Researcher: What surface of ceramide-1-phosphate transfer protein does this 67-residue minibinder cover?

The target sequence is MDDLESEFNLKVVLVSFKQCLNEKEEVLLEYYLAGWRGLVRFLNSLGTIFSFISKDVVTKLQIMDQLRSGPQQEHYSSLQAMVAYEVGNQLVDLERRSRHPDSGCRTVLRLHRALRWLQLFLEGVRTSPEDARTSVLCTDSYNASLATYHPWIIRRAVTVAFCALPTRKVFLESMNVGSSEQAVEMLNEALPFIERVYNISQKLYAEHALLDLP

The starting binder is MTLEEAKAILERIEQYIDDIIYKMIRYDEEGDDERIERLEELKFELEAAFKEYREARAELEELERRQ

Modelled complex:
Amino acid sequence: MDDLESEFNLKVVLVSFKQCLNEKEEVLLEYYLAGWRGLVRFLNSLGTIFSFISKDVVTKLQIMDQLRSGPQQEHYSSLQAMVAYEVGNQLVDLERRSRHPDSGCRTVLRLHRALRWLQLFLEGVRTSPEDARTSVLCTDSYNASLATYHPWIIRRAVTVAFCALPTRKVFLESMNVGSSEQAVEMLNEALPFIERVYNISQKLYAEHALLDLP
Amino acid sequence: MTLEEAKAILERIEQYIDDIIYKMIRYDEEGDDERIERLEELKFELEAAFKEYREARAELEELERRQ
């Protein structure tokens, strides 16, 4: 582990999600979770008021690390293998989370929902004009995705916090890949891979009736 | 008040707001019957914190404008 790499670097996200799909279009959890660790560092760079997001993600990453290093690790190489194993062994409870609160399926579902929000937010930043308001882009993407899973009291709290986001220029510079133009170019490369990972995961979860796990 | 002191106050309020929102998310994810009551209690605390945030933010912006 290299502490000099604790700062966010968008290239890490790109490389991880680019390697995330094998030739069979299976989602490799090693690279999926590495991509998420890169996104956590990004979220941490946005300021103290946003750390609630990264803290929530880190908790889920720790659950996945435990599963992937435990006695059943051979079943957690890919999302597809995990789903087959956990569904096939009745480790997923569609009606109650108290039996299996830390299943990989449930844990990844929460990451999956957050990934769509981040995908849409970053796409908005990538394509928006220089004077666009990042708070509006973030709120609109949240309302189009993750917000549907939150009660309105949480929606309100979260969207008020988004008002503290920096300007688009400062936001893009926080990606540590050079100029704002270089950040946009790297987003151009990264976002299609994130979208493909999301779409493949969404289809897999839909096929197994896992999209609404409590 | 100095600019540094104003920034420190704002940071403390931001941390407090962040902690409240994190608790709300955790309570919602637990999904028990008491989550609605817990969320309502946090709502009042959060509203007060946002008022303090807006006031601290405005004061910081005033101090920055004087520079």

Modeller: A largely helical patch. One stretch of the target presents Thr48, Ile49 and Phe52 beside the charged Lys55, Asp56 and Lys60. Another presents Ile153, Ile154, Ala157 and Val160. The binder's first helix runs across both, and its second lies along the latter. All structures and binding changes here are computed, and none is confirmed by measurement.

Researcher: Each round mutates the working design, the best binder so far. How would you classify the effect of E40I/Y53M on binding?

Modeller: Essentially unchanged in the prediction, so neither is kept. On the binder's second helix, position 40 only grazes the target's Ile153 as either residue, while position 53 trades a glancing contact with the target's Ala164 for one with Ile49. Both seem too peripheral here to matter much.

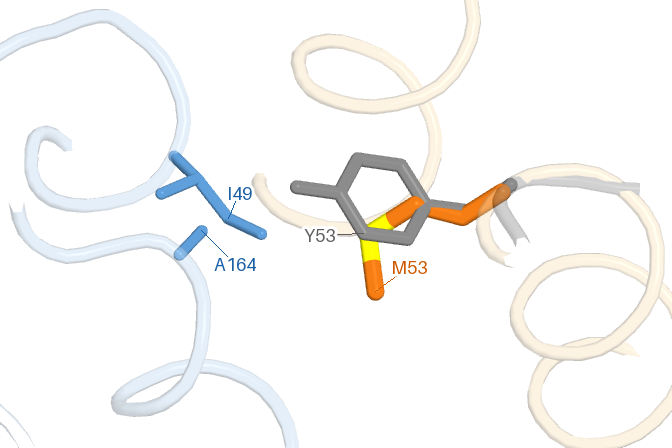
Y53M near the target's Ile49 and Ala164, with the old side chain in gray, the new one in orange and target residues in blue. The close-ups each come from a single predicted structure, whose polar contacts are dashed; some don't hold up in repeat predictions, and the text doesn't count them.

Researcher: Would Y22F/F50W be a gain or a loss?

Modeller: A predicted gain, and both enter the working design. On the first helix, Phe22 keeps the tyrosine's contacts with the target's Phe52, Lys55 and Asp56, so the hydroxyl looks dispensable. On the second, Trp50 gives up the target's Ala157, keeps Val160 and reaches Ile49 and Ala161. The larger ring plausibly bridges the two hydrophobic stretches, though the credit cannot be divided between the mutations.

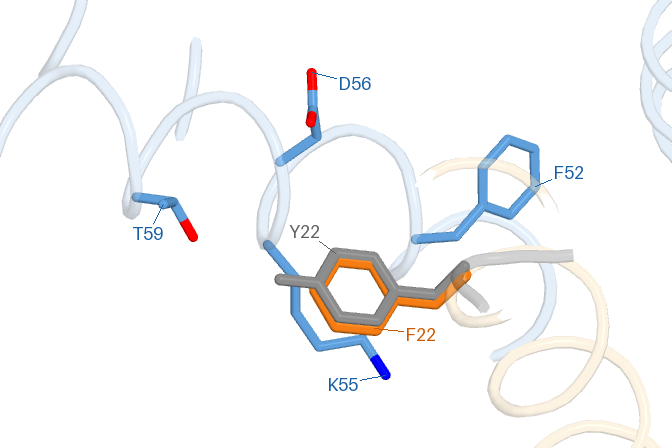
Y22F with the target's Phe52, Lys55, Asp56 and Thr59.

Researcher: Does the D19N/I25V variant hold onto the target as well as before?

Modeller: No, it is predicted to hold less well, and is dropped. Both sites are on the first helix. Neutral Asn19 loses the aspartate's salt bridge to the target's Lys55. The shorter Val25 leaves the target's Phe52 and merely brushes Asp56 and Ile154. Either loss could be responsible.

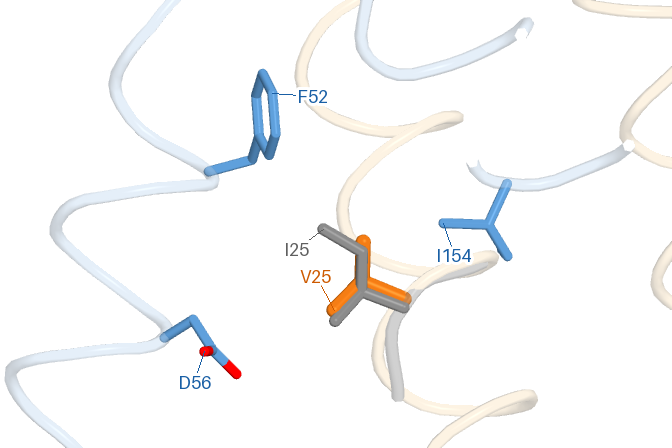
I25V with the target's Phe52, Asp56 and Ile154.

Researcher: How would you characterise the impact of I17K/E30A on the bound state?

Modeller: The modelled complex is strongly destabilised, so the pair is rejected. The binder's Ile17 rests against the target's Ile49, whereas Lys17 finds no lasting partner, and the binder's nearby Glu14 and Gln15 lose contacts too. Position 30 has no stable contact either way. I suspect the charge beside a hydrophobic patch, but it is not tested alone.

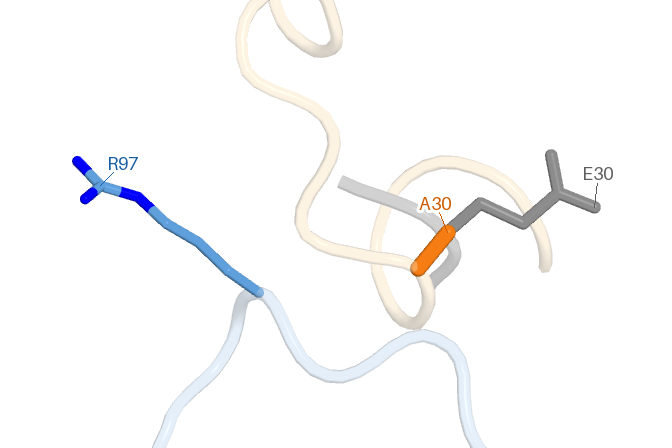
E30A near the target's Arg97.

Researcher: Does D32G increase binding, decrease it or leave it unchanged?

Modeller: Computed binding is about the same, and the working design stands. This residue lies in the loop between the binder's helices and engages the target as neither aspartate nor glycine.

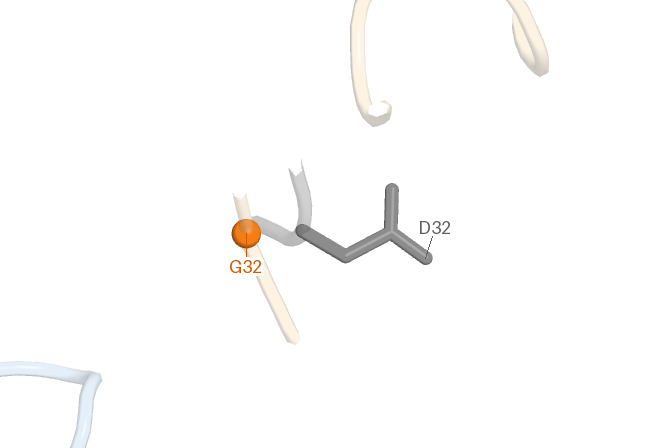
D32G, with no target residue close enough to draw.

Researcher: Is E11K/D28H a gain or a loss?

Modeller: A predicted loss, so it is set aside. Early in the binder's first helix, Glu11 hydrogen-bonds to the target's Thr48, which Lys11 hardly reaches. At that helix's far end, His28 retains the aspartate's contacts with the target's Pro151 and Ile154. The missing hydrogen bond is the visible cost, although the histidine may contribute.

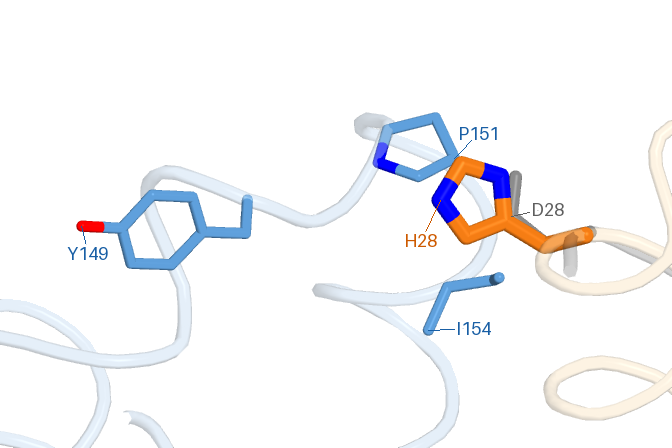
D28H with the target's Tyr149, Pro151 and Ile154.

Researcher: With D18L/E40D, does the binder hold on as well?

Modeller: No, its predicted hold is weaker, and neither is kept. Midway along the first helix, Asp18 hydrogen-bonds to the backbone of the target's Ser51 and Phe52 and pairs with Lys55. Leu18 replaces those polar links with nonpolar contacts to the target's Thr48, Ile49 and Phe52, while the binder's Glu14 and Ile17 lose touch with Ile49. Leucine may crowd its neighbours. Asp40 also loses a faint contact with the target's Ile153.

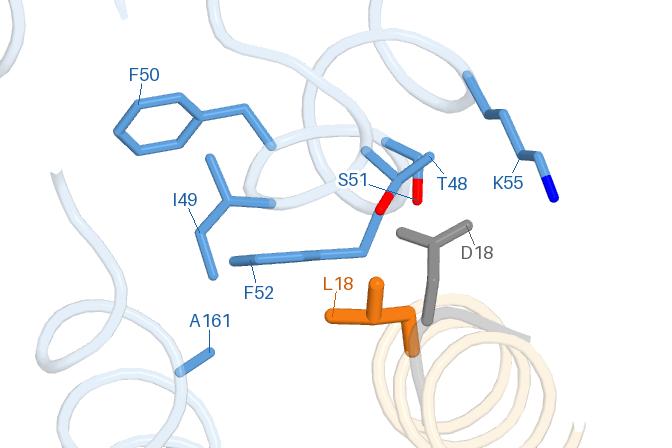
D18L with the target's Thr48, Ile49, Ser51, Phe52 and Lys55 among the surrounding residues.

Researcher: What does D28V do to the bound state?

Modeller: It is predicted to destabilise it severely, and is discarded. The binder's Asp28 sits against the target's Pro151 and Ile154, but with valine the complex has no reliable arrangement, so there are no new contacts to read. A beta-branched side chain may suit this helix end poorly, despite the hydrophobic neighbours.

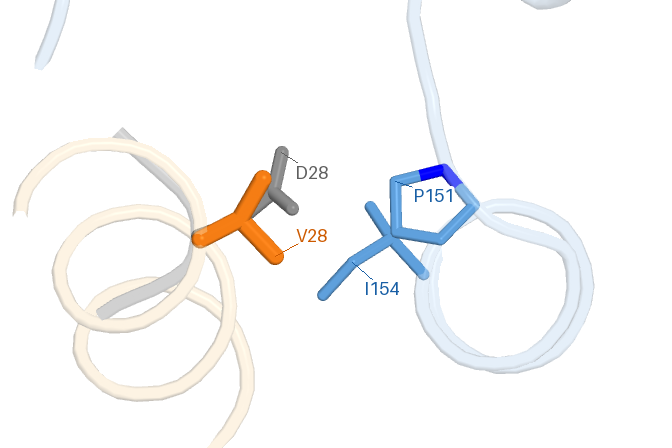
D28V with the target's Pro151 and Ile154.

Researcher: How would you classify F22K/I25T?

Modeller: Predicted binding is sharply decreased, and the working design stays. The binder's Phe22 and Ile25 both cover the target's Phe52, and with lysine and threonine there the binder cannot be placed with confidence. Making both polar probably removes the ring's hydrophobic cover, and Lys22 could also be repelled by the target's Lys55.

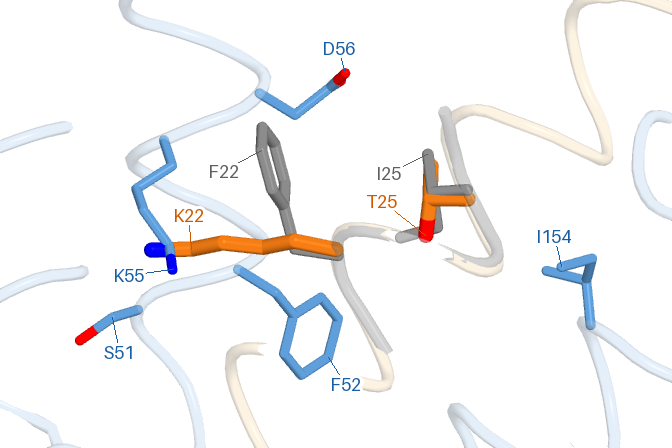
F22K/I25T laid onto the earlier design's pose, with the target's Ser51, Phe52, Lys55, Asp56 and Ile154.

Researcher: Would I21L be a gain or a loss?

Modeller: A computed gain, and it is carried forward. In the working design, the first helix's Ile21 contacts only the target's Phe52, whereas Leu21 reaches Ala157 as well. Nearby, the binder's Met24 shifts from the target's Ile153 to Ile154, and its Ile17 loses Ile49. The two side chains are the same size, so leucine's branching probably fits better between the target's helices.

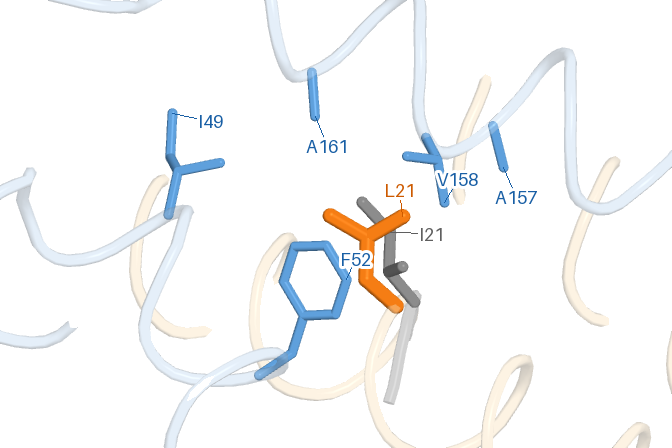
I21L with the target's Ile49, Phe52, Ala157, Val158 and Ala161.

Researcher: Does M24A/I25V hold on as well as that design?

Modeller: No, far less well in the prediction, so it is dropped. The binder's Met24 lies against the target's Ile154 and Ala157, but Ala24 only skims Ile154. Val25 keeps the target's Phe52 this time and adds Asp56. That points toward a gap left by methionine, although valine appears in an earlier weakened variant too.

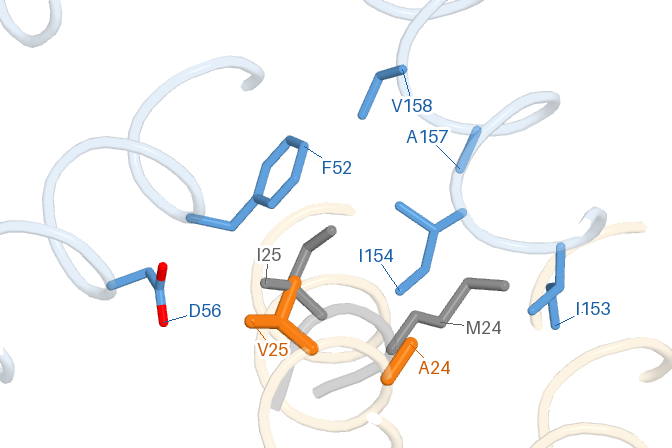
M24A/I25V with the target's Phe52, Asp56, Ile153, Ile154, Ala157 and Val158.

Researcher: What is the impact of M24E on the bound state?

Modeller: The modelled bound state is greatly destabilised, and Met24 stays. Its contacts with the target's Ile154 and Ala157 give way to a complex with no dependable geometry. Glutamate has length but would put a charge against nonpolar groups. Together with the alanine variant, this suggests the site needs both bulk and hydrophobicity.

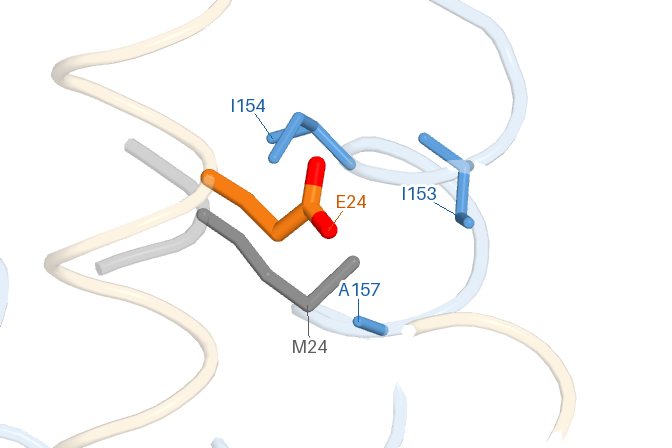
M24E with the target's Ile153, Ile154 and Ala157.

Researcher: Is binding increased, decreased or unchanged by L39K?

Modeller: Greatly decreased, by prediction, so it is not kept. On the second helix, Leu39 leans on the target's Ile153, while Lys39 makes no persistent contact. The binder's Met24 also loses the target's Ala157. Lysine presumably prefers water, unsettling the hydrophobic cluster.

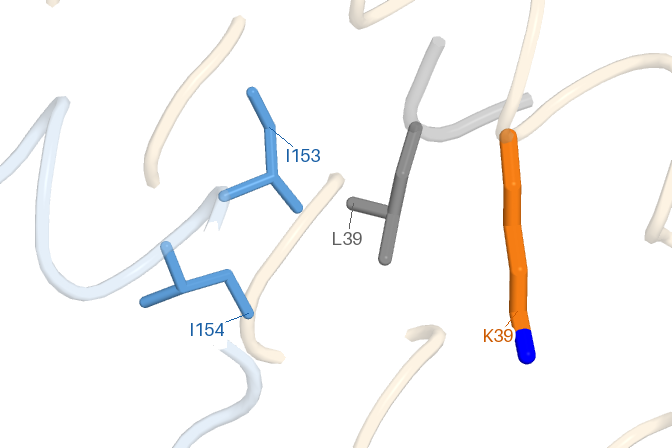
L39K with the target's Ile153 and Ile154.

Researcher: Is D18A/K43F a gain or a loss?

Modeller: A predicted gain, and both join the working design. Ala18 gives up the aspartate's backbone hydrogen bonds and salt bridge, touching only the target's Ile49. On the second helix, Lys43 contacts just the target's Ile153, whereas Phe43 extends to Arg156 and Ala157. The ring may outweigh the lost polar links, or alanine may fit where leucine seemed crowded. Neither is tested alone, but those links are evidently dispensable in this combination.

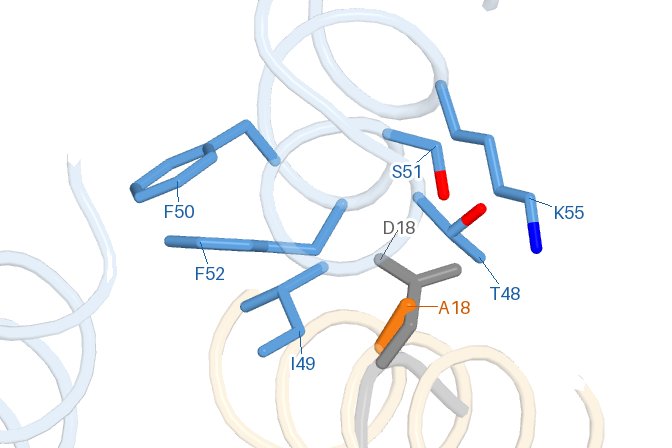
D18A with the target's Thr48, Ile49, Phe50, Ser51, Phe52 and Lys55.

Researcher: Does the Y16H variant hold on as well as before?

Modeller: Yes, about as well in the model, so Tyr16 remains. Although it is on the binder's first helix, neither side chain settles against the target, which probably explains the indifference.

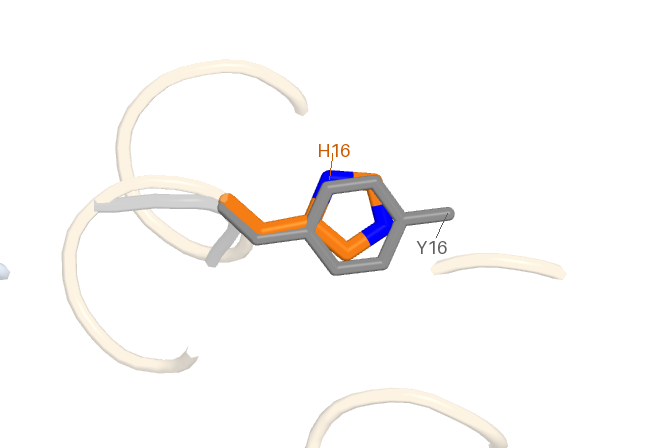
Y16H, with no target residue near enough to draw.

Researcher: Which design is best overall?

Modeller: The one carrying D18A/I21L/Y22F/K43F/F50W, with a confidently modelled interface and far better predicted binding than the start.

Its sequence is MTLEEAKAILERIEQYIADILFKMIRYDEEGDDERIERLEELFFELEAAWKEYREARAELEELERRQ

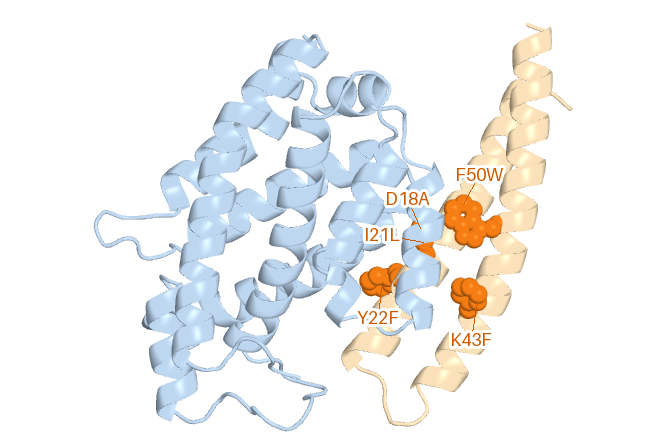
The whole final complex, with the target in pale blue, the binder in pale orange and side chains that differ from the start as orange spheres.

Researcher: What does this target want from a binder?

Modeller: The predictions favor continuous hydrophobic cover. The binder's Leu21, Phe22 and Ile25 surround the target's Phe52. Its Met24, Leu39 and Phe43 cover Ile153, Ile154 and Ala157, while its Ile17 and Trp50 meet Ile49. The evidence is most direct for leucine at 21 and nonpolar bulk at 24 and 39, since the aromatic residues and small Ala18 arrive in pairs.

Around that core, the predictions favor keeping the binder's Glu11 for the target's Thr48, Asp19 for Lys55, and Asp28 beside Pro151. Binder positions 16 and 32 tolerate the changes tried. Avoid charges at 24 and 39 and valine at 28. On evidence from paired mutations only, be wary of lysine at 17 or 22, leucine at 18, and shortening 24 or 25.